# Side-chain swaps in a nanobody against a Stomatobaculum SH3 domain-containing protein

A surface that mixes charged, polar and nonpolar groups poses a chemical problem: a binder has to cover the greasy parts while finding partners for the polar groups it takes out of water. Here that surface is a patch of strands and loops on an SH3 domain-containing protein from Stomatobaculum, and the binder is a 115-residue nanobody.

The target, possibly a single domain of the protein: MYLVCRSAAMYHSLTMFVSNCAESISLRESPSTQARALRQSPFGAPVTVLESAENGFYEVIYNGRRGYALAQYLSY

The starting nanobody: QVQLQESGGGLVQAGGSLRLSCAASGSPVSNYVNTWYRQAPGKQREWVATMLRSGDTYYASSVEGRFTLSRDNAKNTVYLQMNSLKPEDTAVYYCNLYRRRTHYWGQGTQVTVSS

The predicted pose of the binder on its target:
Amino acid sequence: MYLVCRSAAMYHSLTMFVSNCAESISLRESPSTQARALRQSPFGAPVTVLESAENGFYEVIYNGRRGYALAQYLSY
Amino acid sequence: QVQLQESGGGLVQAGGSLRLSCAASGSPVSNYVNTWYRQAPGKQREWVATMLRSGDTYYASSVEGRFTLSRDNAKNTVYLQMNSLKPEDTAVYYCNLYRRRTHYWGQGTQVTVSS
């Protein structure tokens, strides 16, 4: 896995928050709405955004777990 | 319209326990997602725990196993039971209720954990 990168350095992570949902969103094992949900991440919880991924997902860390979440449910 | 009052904070020695209360007026607490946040001096506000309207609970890894959310609908109050407290838990704790793009906040209650 590689972050958005200038040169070989890892991109500095950004904190975003779960939003635009009724109560929670799925943290998935791959960047697809068909992928297995690893965790639910509740509204207002922080995630660390590592990199953009396919299908409108970001690769994120939520509560120590790496996975994928739809970008439409994350905001600053 | 909805007003929140946190209470139950105070000074406690490491290893001790406190129970924070968030009493609401104006609407039933069961209609809202309840989140607790905390903020220590000079630090960003930190997510602590969330209870969904269903009663399902989620905890930050730093507090999981030590903190427990609960809700008493008859008293219109949500609680954060804090056990095995550590100095790093020292902060002002804020109760939040959320629904339909609206947030309601309390004024905060201070928790101080001495070593």

Residues are numbered sequentially along each chain, without an antibody numbering scheme. All structures and binding outcomes are computed predictions, untested by experiment. Each variant is made from the running best and compared with it, beginning with the starting nanobody, which has no reliable pose on the target.

## R53K, Y58H and Y98D

Together, R53K and Y58H in CDR2 and Y98D in CDR3 are predicted to impair binding. Neither design can be placed with confidence, so contacts offer no explanation, and no single swap can be blamed.

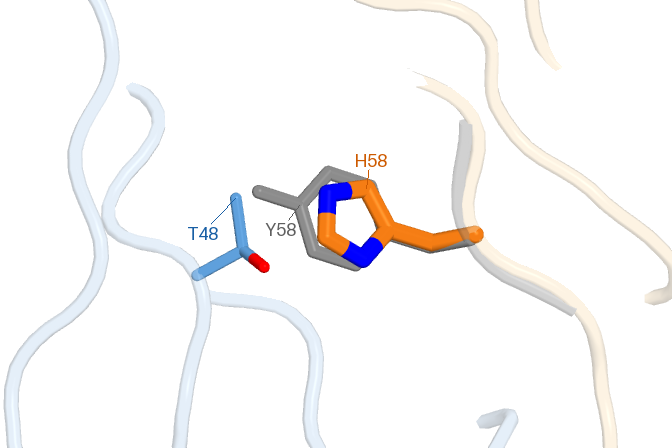
Y58H near target T48, with the old binder laid onto the new pose, the old side chain gray, the new one orange and the target blue. In every panel, a dashed line is a polar contact in that particular model; the discussion ignores those that don't recur across predictions.

## Y98F

The Y98F variant is inferior by the score. It keeps the aromatic ring in CDR3 and drops the hydroxyl, but both poses are too uncertain to reveal a lost contact. The starting nanobody remains the running best.

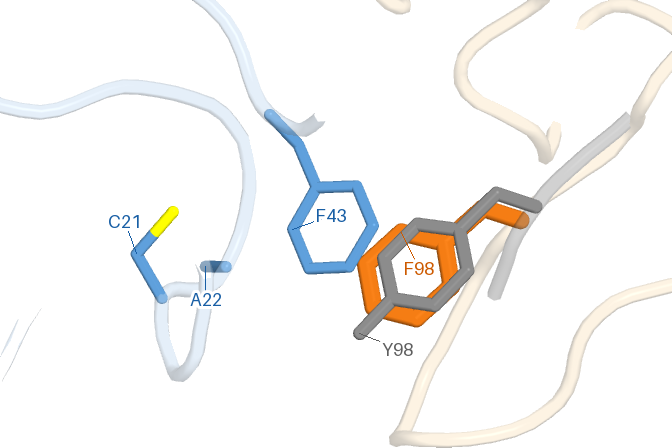
Y98F with target C21, A22 and F43.

## H103F

Predicted affinity rises with H103F in CDR3. The nanobody now takes a defined pose, with its F103 against target F43. Phenylalanine is less polar than histidine, which probably makes it a better cover for that aromatic side chain. H103F is carried forward.

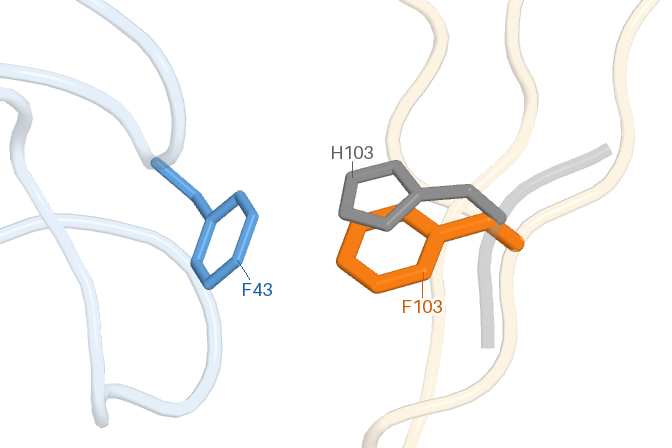
H103F beside target F43.

## L52G

In CDR2, L52G has a strongly negative predicted effect. The binder's leucine rests against target E23, whereas the glycine variant has no dependable pose. Removing the side chain probably costs that packing and may also loosen the loop.

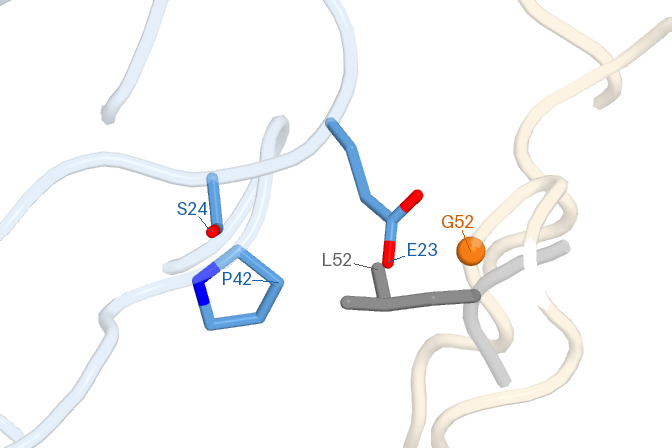
L52G with target E23, S24 and P42.

## Y98L

Predicted affinity falls with Y98L. In the running best, Y98 hydrogen-bonds to the backbone of target C21 and lies against target F43. With leucine, the placement becomes uncertain. Leucine has neither ring nor hydroxyl, so hydrophobicity alone appears insufficient here.

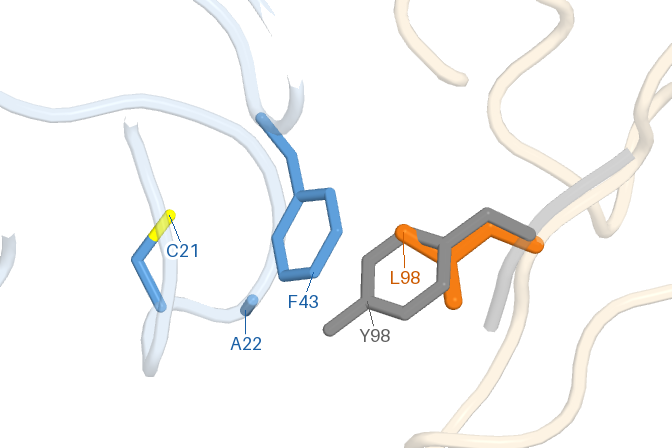
Y98L with target C21, A22 and F43.

## Y59A

The CDR2 swap Y59A is predicted to improve binding. Both residues hydrogen-bond to target N63 through their own backbone, a bond that needs no particular side chain, so the contacts do not explain the gain. The running best now carries Y59A and H103F.

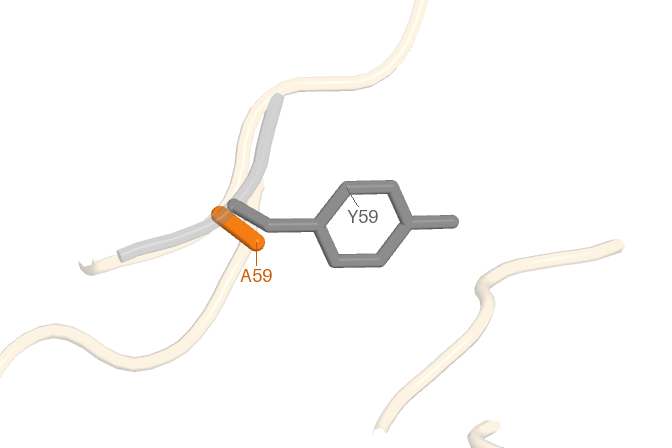
Y59A, with no target residue near enough to draw.

## Y98F alongside Y59A and H103F

On this background, Y98F makes predicted affinity fall sharply. The tyrosine bonds to the backbone of target C21 and touches target F43, while the phenylalanine variant cannot be placed reliably. Since the two residues differ only by a hydroxyl, that group probably anchors CDR3 through the hydrogen bond.

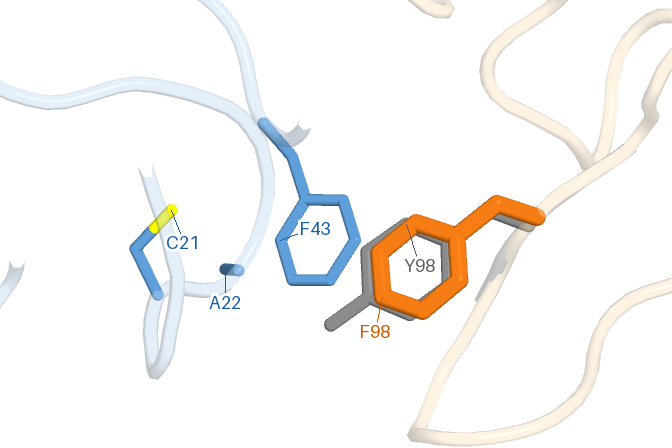
Y98F on this background, with target C21, A22 and F43.

## R53T, Y58D and R101K

The variant combining R53T, Y58D and R101K is superior by the score. Binder R53 forms a salt bridge with target E23. The shorter, neutral T53 trades this for a hydrogen bond, keeping both the packing and its backbone hydrogen bond to E23.

Binder Y58 lies against target Q40 and P42. D58 takes different partners, forming a salt bridge with target R39 and both hydrogen-bonding to and packing against target Y62. In CDR3, neither R101 nor K101 makes a lasting target contact. Elsewhere, binder W47 gains packing with target N63, and binder L52 with target S24.

A carboxylate next to an arginine and a tyrosine is a plausible source of the gain, but the swaps arrive together and none can take the credit alone. All three join the running best.

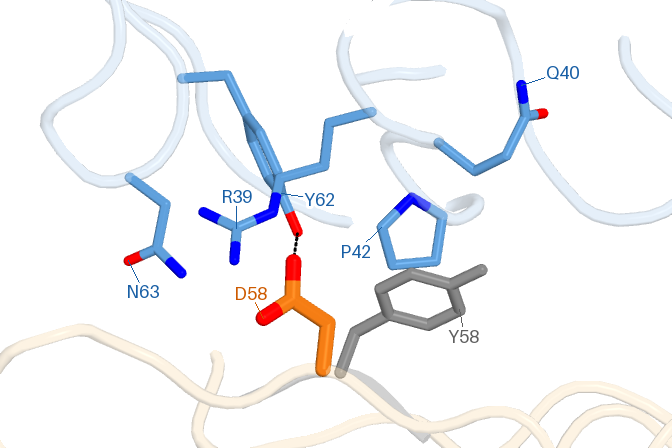
Y58D with target R39, Q40, P42, Y62 and N63.

## A59F

The predicted effect of A59F is negative. The backbone hydrogen bond to target N63 persists, so the contacts again give no reason. Alanine has now outperformed both tyrosine and phenylalanine, which suggests that a bulky ring is a liability at this position.

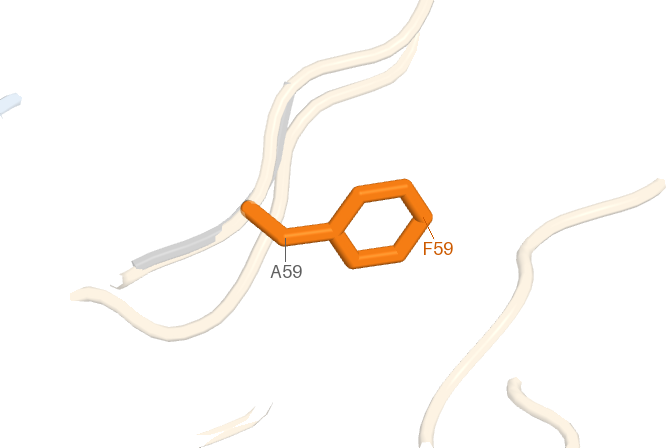
A59F, with no target residue within drawing range.

## F103H

Restoring histidine with F103H is predicted to impair binding. H103 still meets target F43, but binder Y98 loses its hydrogen bond to the backbone of target C21. A more polar residue may seat CDR3 differently. A swap can thus keep its own contact while disturbing another.

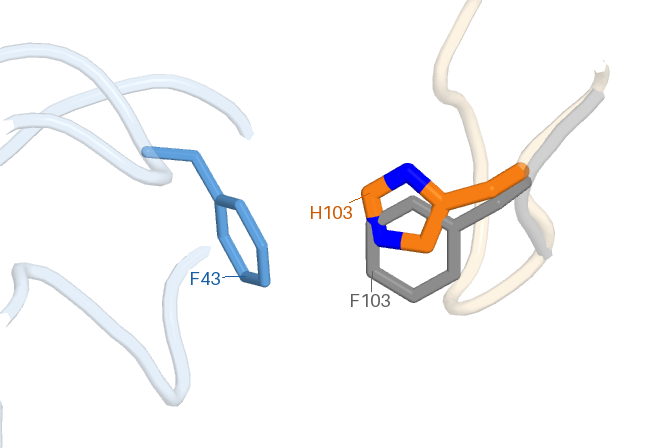
F103H beside target F43.

## F103M

Predicted affinity is about unchanged with F103M. Methionine covers target F43 as phenylalanine does, suggesting that this contact needs nonpolar surface more than an aromatic ring. The running best keeps F103.

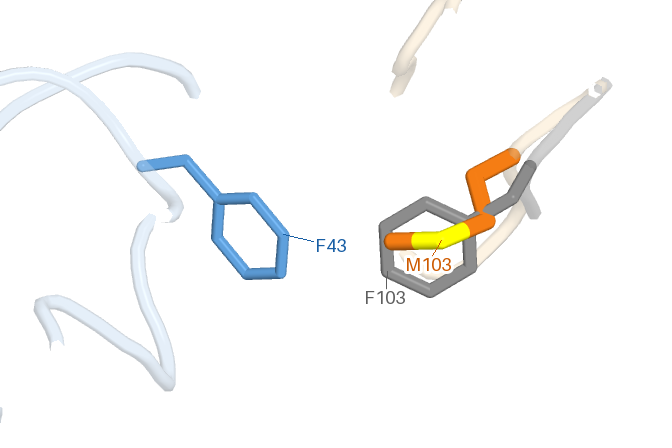
F103M beside target F43.

## L52W

L52W is far inferior by the score. The binder's leucine fits against target E23 and S24, but with tryptophan no trustworthy pose emerges. The indole is probably too large for the space.

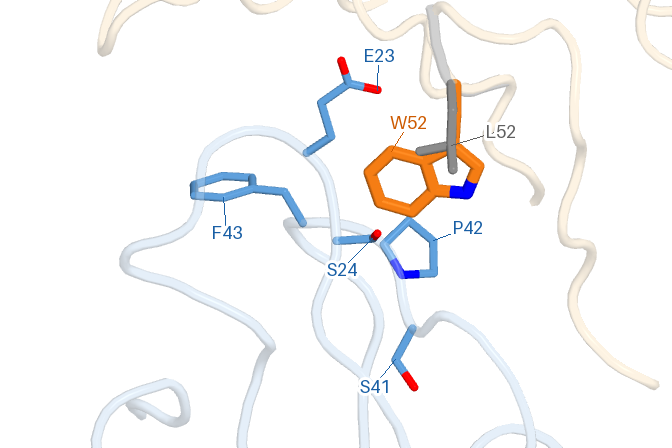
L52W, with the variant laid onto the earlier design's pose, near target E23, S24, S41, P42 and F43.

## L52S

With L52S, predicted affinity falls steeply. Where leucine contacts both target E23 and S24, serine only grazes E23. Like glycine, it seems too small to fill the position, and its hydroxyl brings no compensating bond to the target.

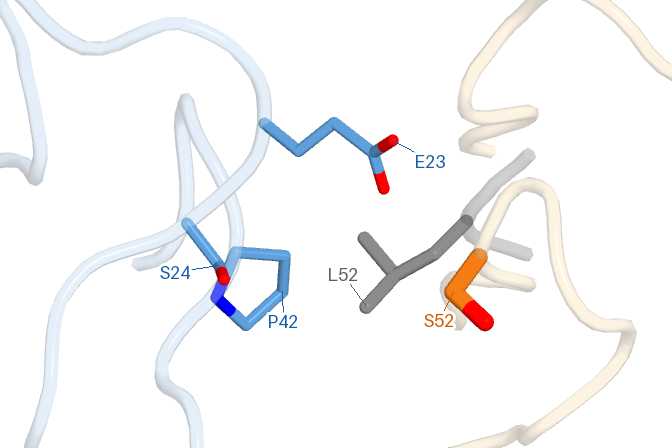
L52S with target E23, S24 and P42.

## Y98D

On its own, Y98D is predicted to impair binding severely. The hydrogen bond to the backbone of target C21 disappears, and packing with target F43 dwindles to a glancing touch. Aspartate probably lacks the reach for the bond, and its charge is a poor match for a nonpolar ring.

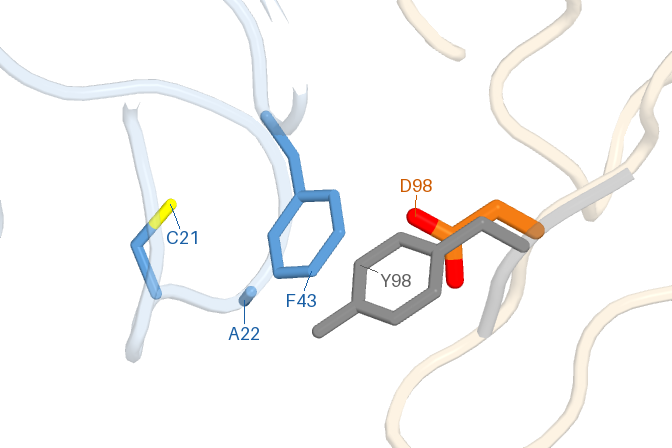
Y98D with target C21, A22 and F43.

## L52H

The predicted effect of L52H is strongly negative. Leucine's packing with target E23 and S24 gives way to an uncertain pose. Histidine is nearer to leucine in size than the other replacements, so its flat shape or its polarity may be the trouble.

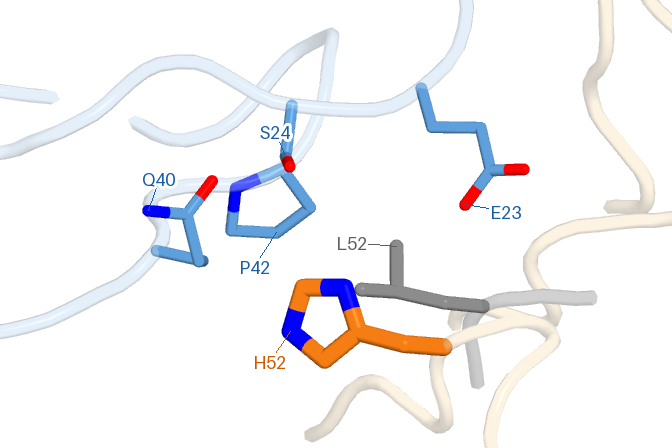
L52H with target E23, S24, Q40 and P42.

## F103L

Predicted affinity rises with F103L, and the swap is kept. Both side chains sit against target F43, so the contacts do not distinguish them. Leucine's compact, branched shape may fit better than a phenyl ring or a flexible methionine.

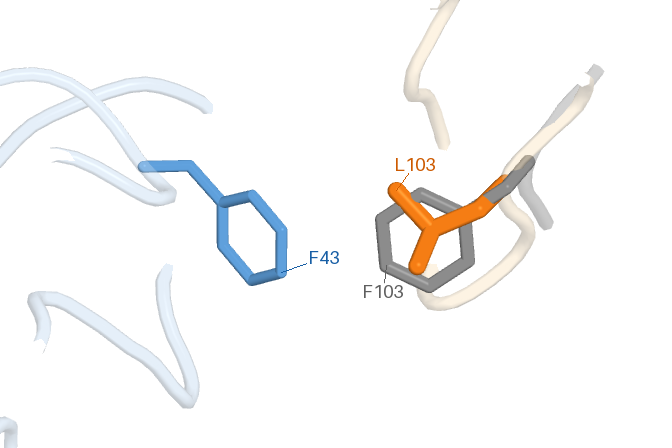
F103L beside target F43.

## The design with R53T, Y58D, Y59A, R101K and F103L

The overall best design carries these five swaps: QVQLQESGGGLVQAGGSLRLSCAASGSPVSNYVNTWYRQAPGKQREWVATMLTSGDTDAASSVEGRFTLSRDNAKNTVYLQMNSLKPEDTAVYYCNLYRRKTLYWGQGTQVTVSS

It is far superior to the start by the score, and its interface is predicted with confidence.

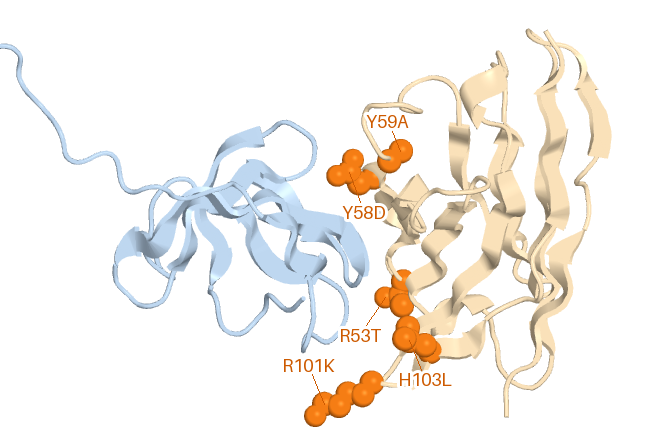
The whole final complex, with the target pale blue, the binder pale orange and the side chains that differ from the start as orange spheres.

## What this target wants from a binder

In CDR3, the predictions favor tyrosine at 98, which both covers target F43 and bonds to the backbone of target C21. Position 103 shares F43 and prefers a nonpolar side chain, with leucine ahead of phenylalanine and methionine.

In CDR2, they favor leucine at 52 against target E23 and S24, a reminder that polar residues also offer surface for packing. Binder T53 bonds to target E23, and binder D58 pairs with target R39 and Y62, although these swaps are supported only as a set with R101K. Position 59 reaches target N63 through its backbone and does best with the small alanine.

Several binder residues that are never varied complete the modelled interface. V33 meets target E23, T50 meets target P42, and the backbone of S61 bonds to target N63. Framework W47 spreads across target P42, A45, P46, Y62 and N63.

The predictions argue against tiny, polar or oversized residues at binder position 52, aromatic rings at 59, histidine at 103, and giving up the tyrosine at 98, even if only its hydroxyl is lost.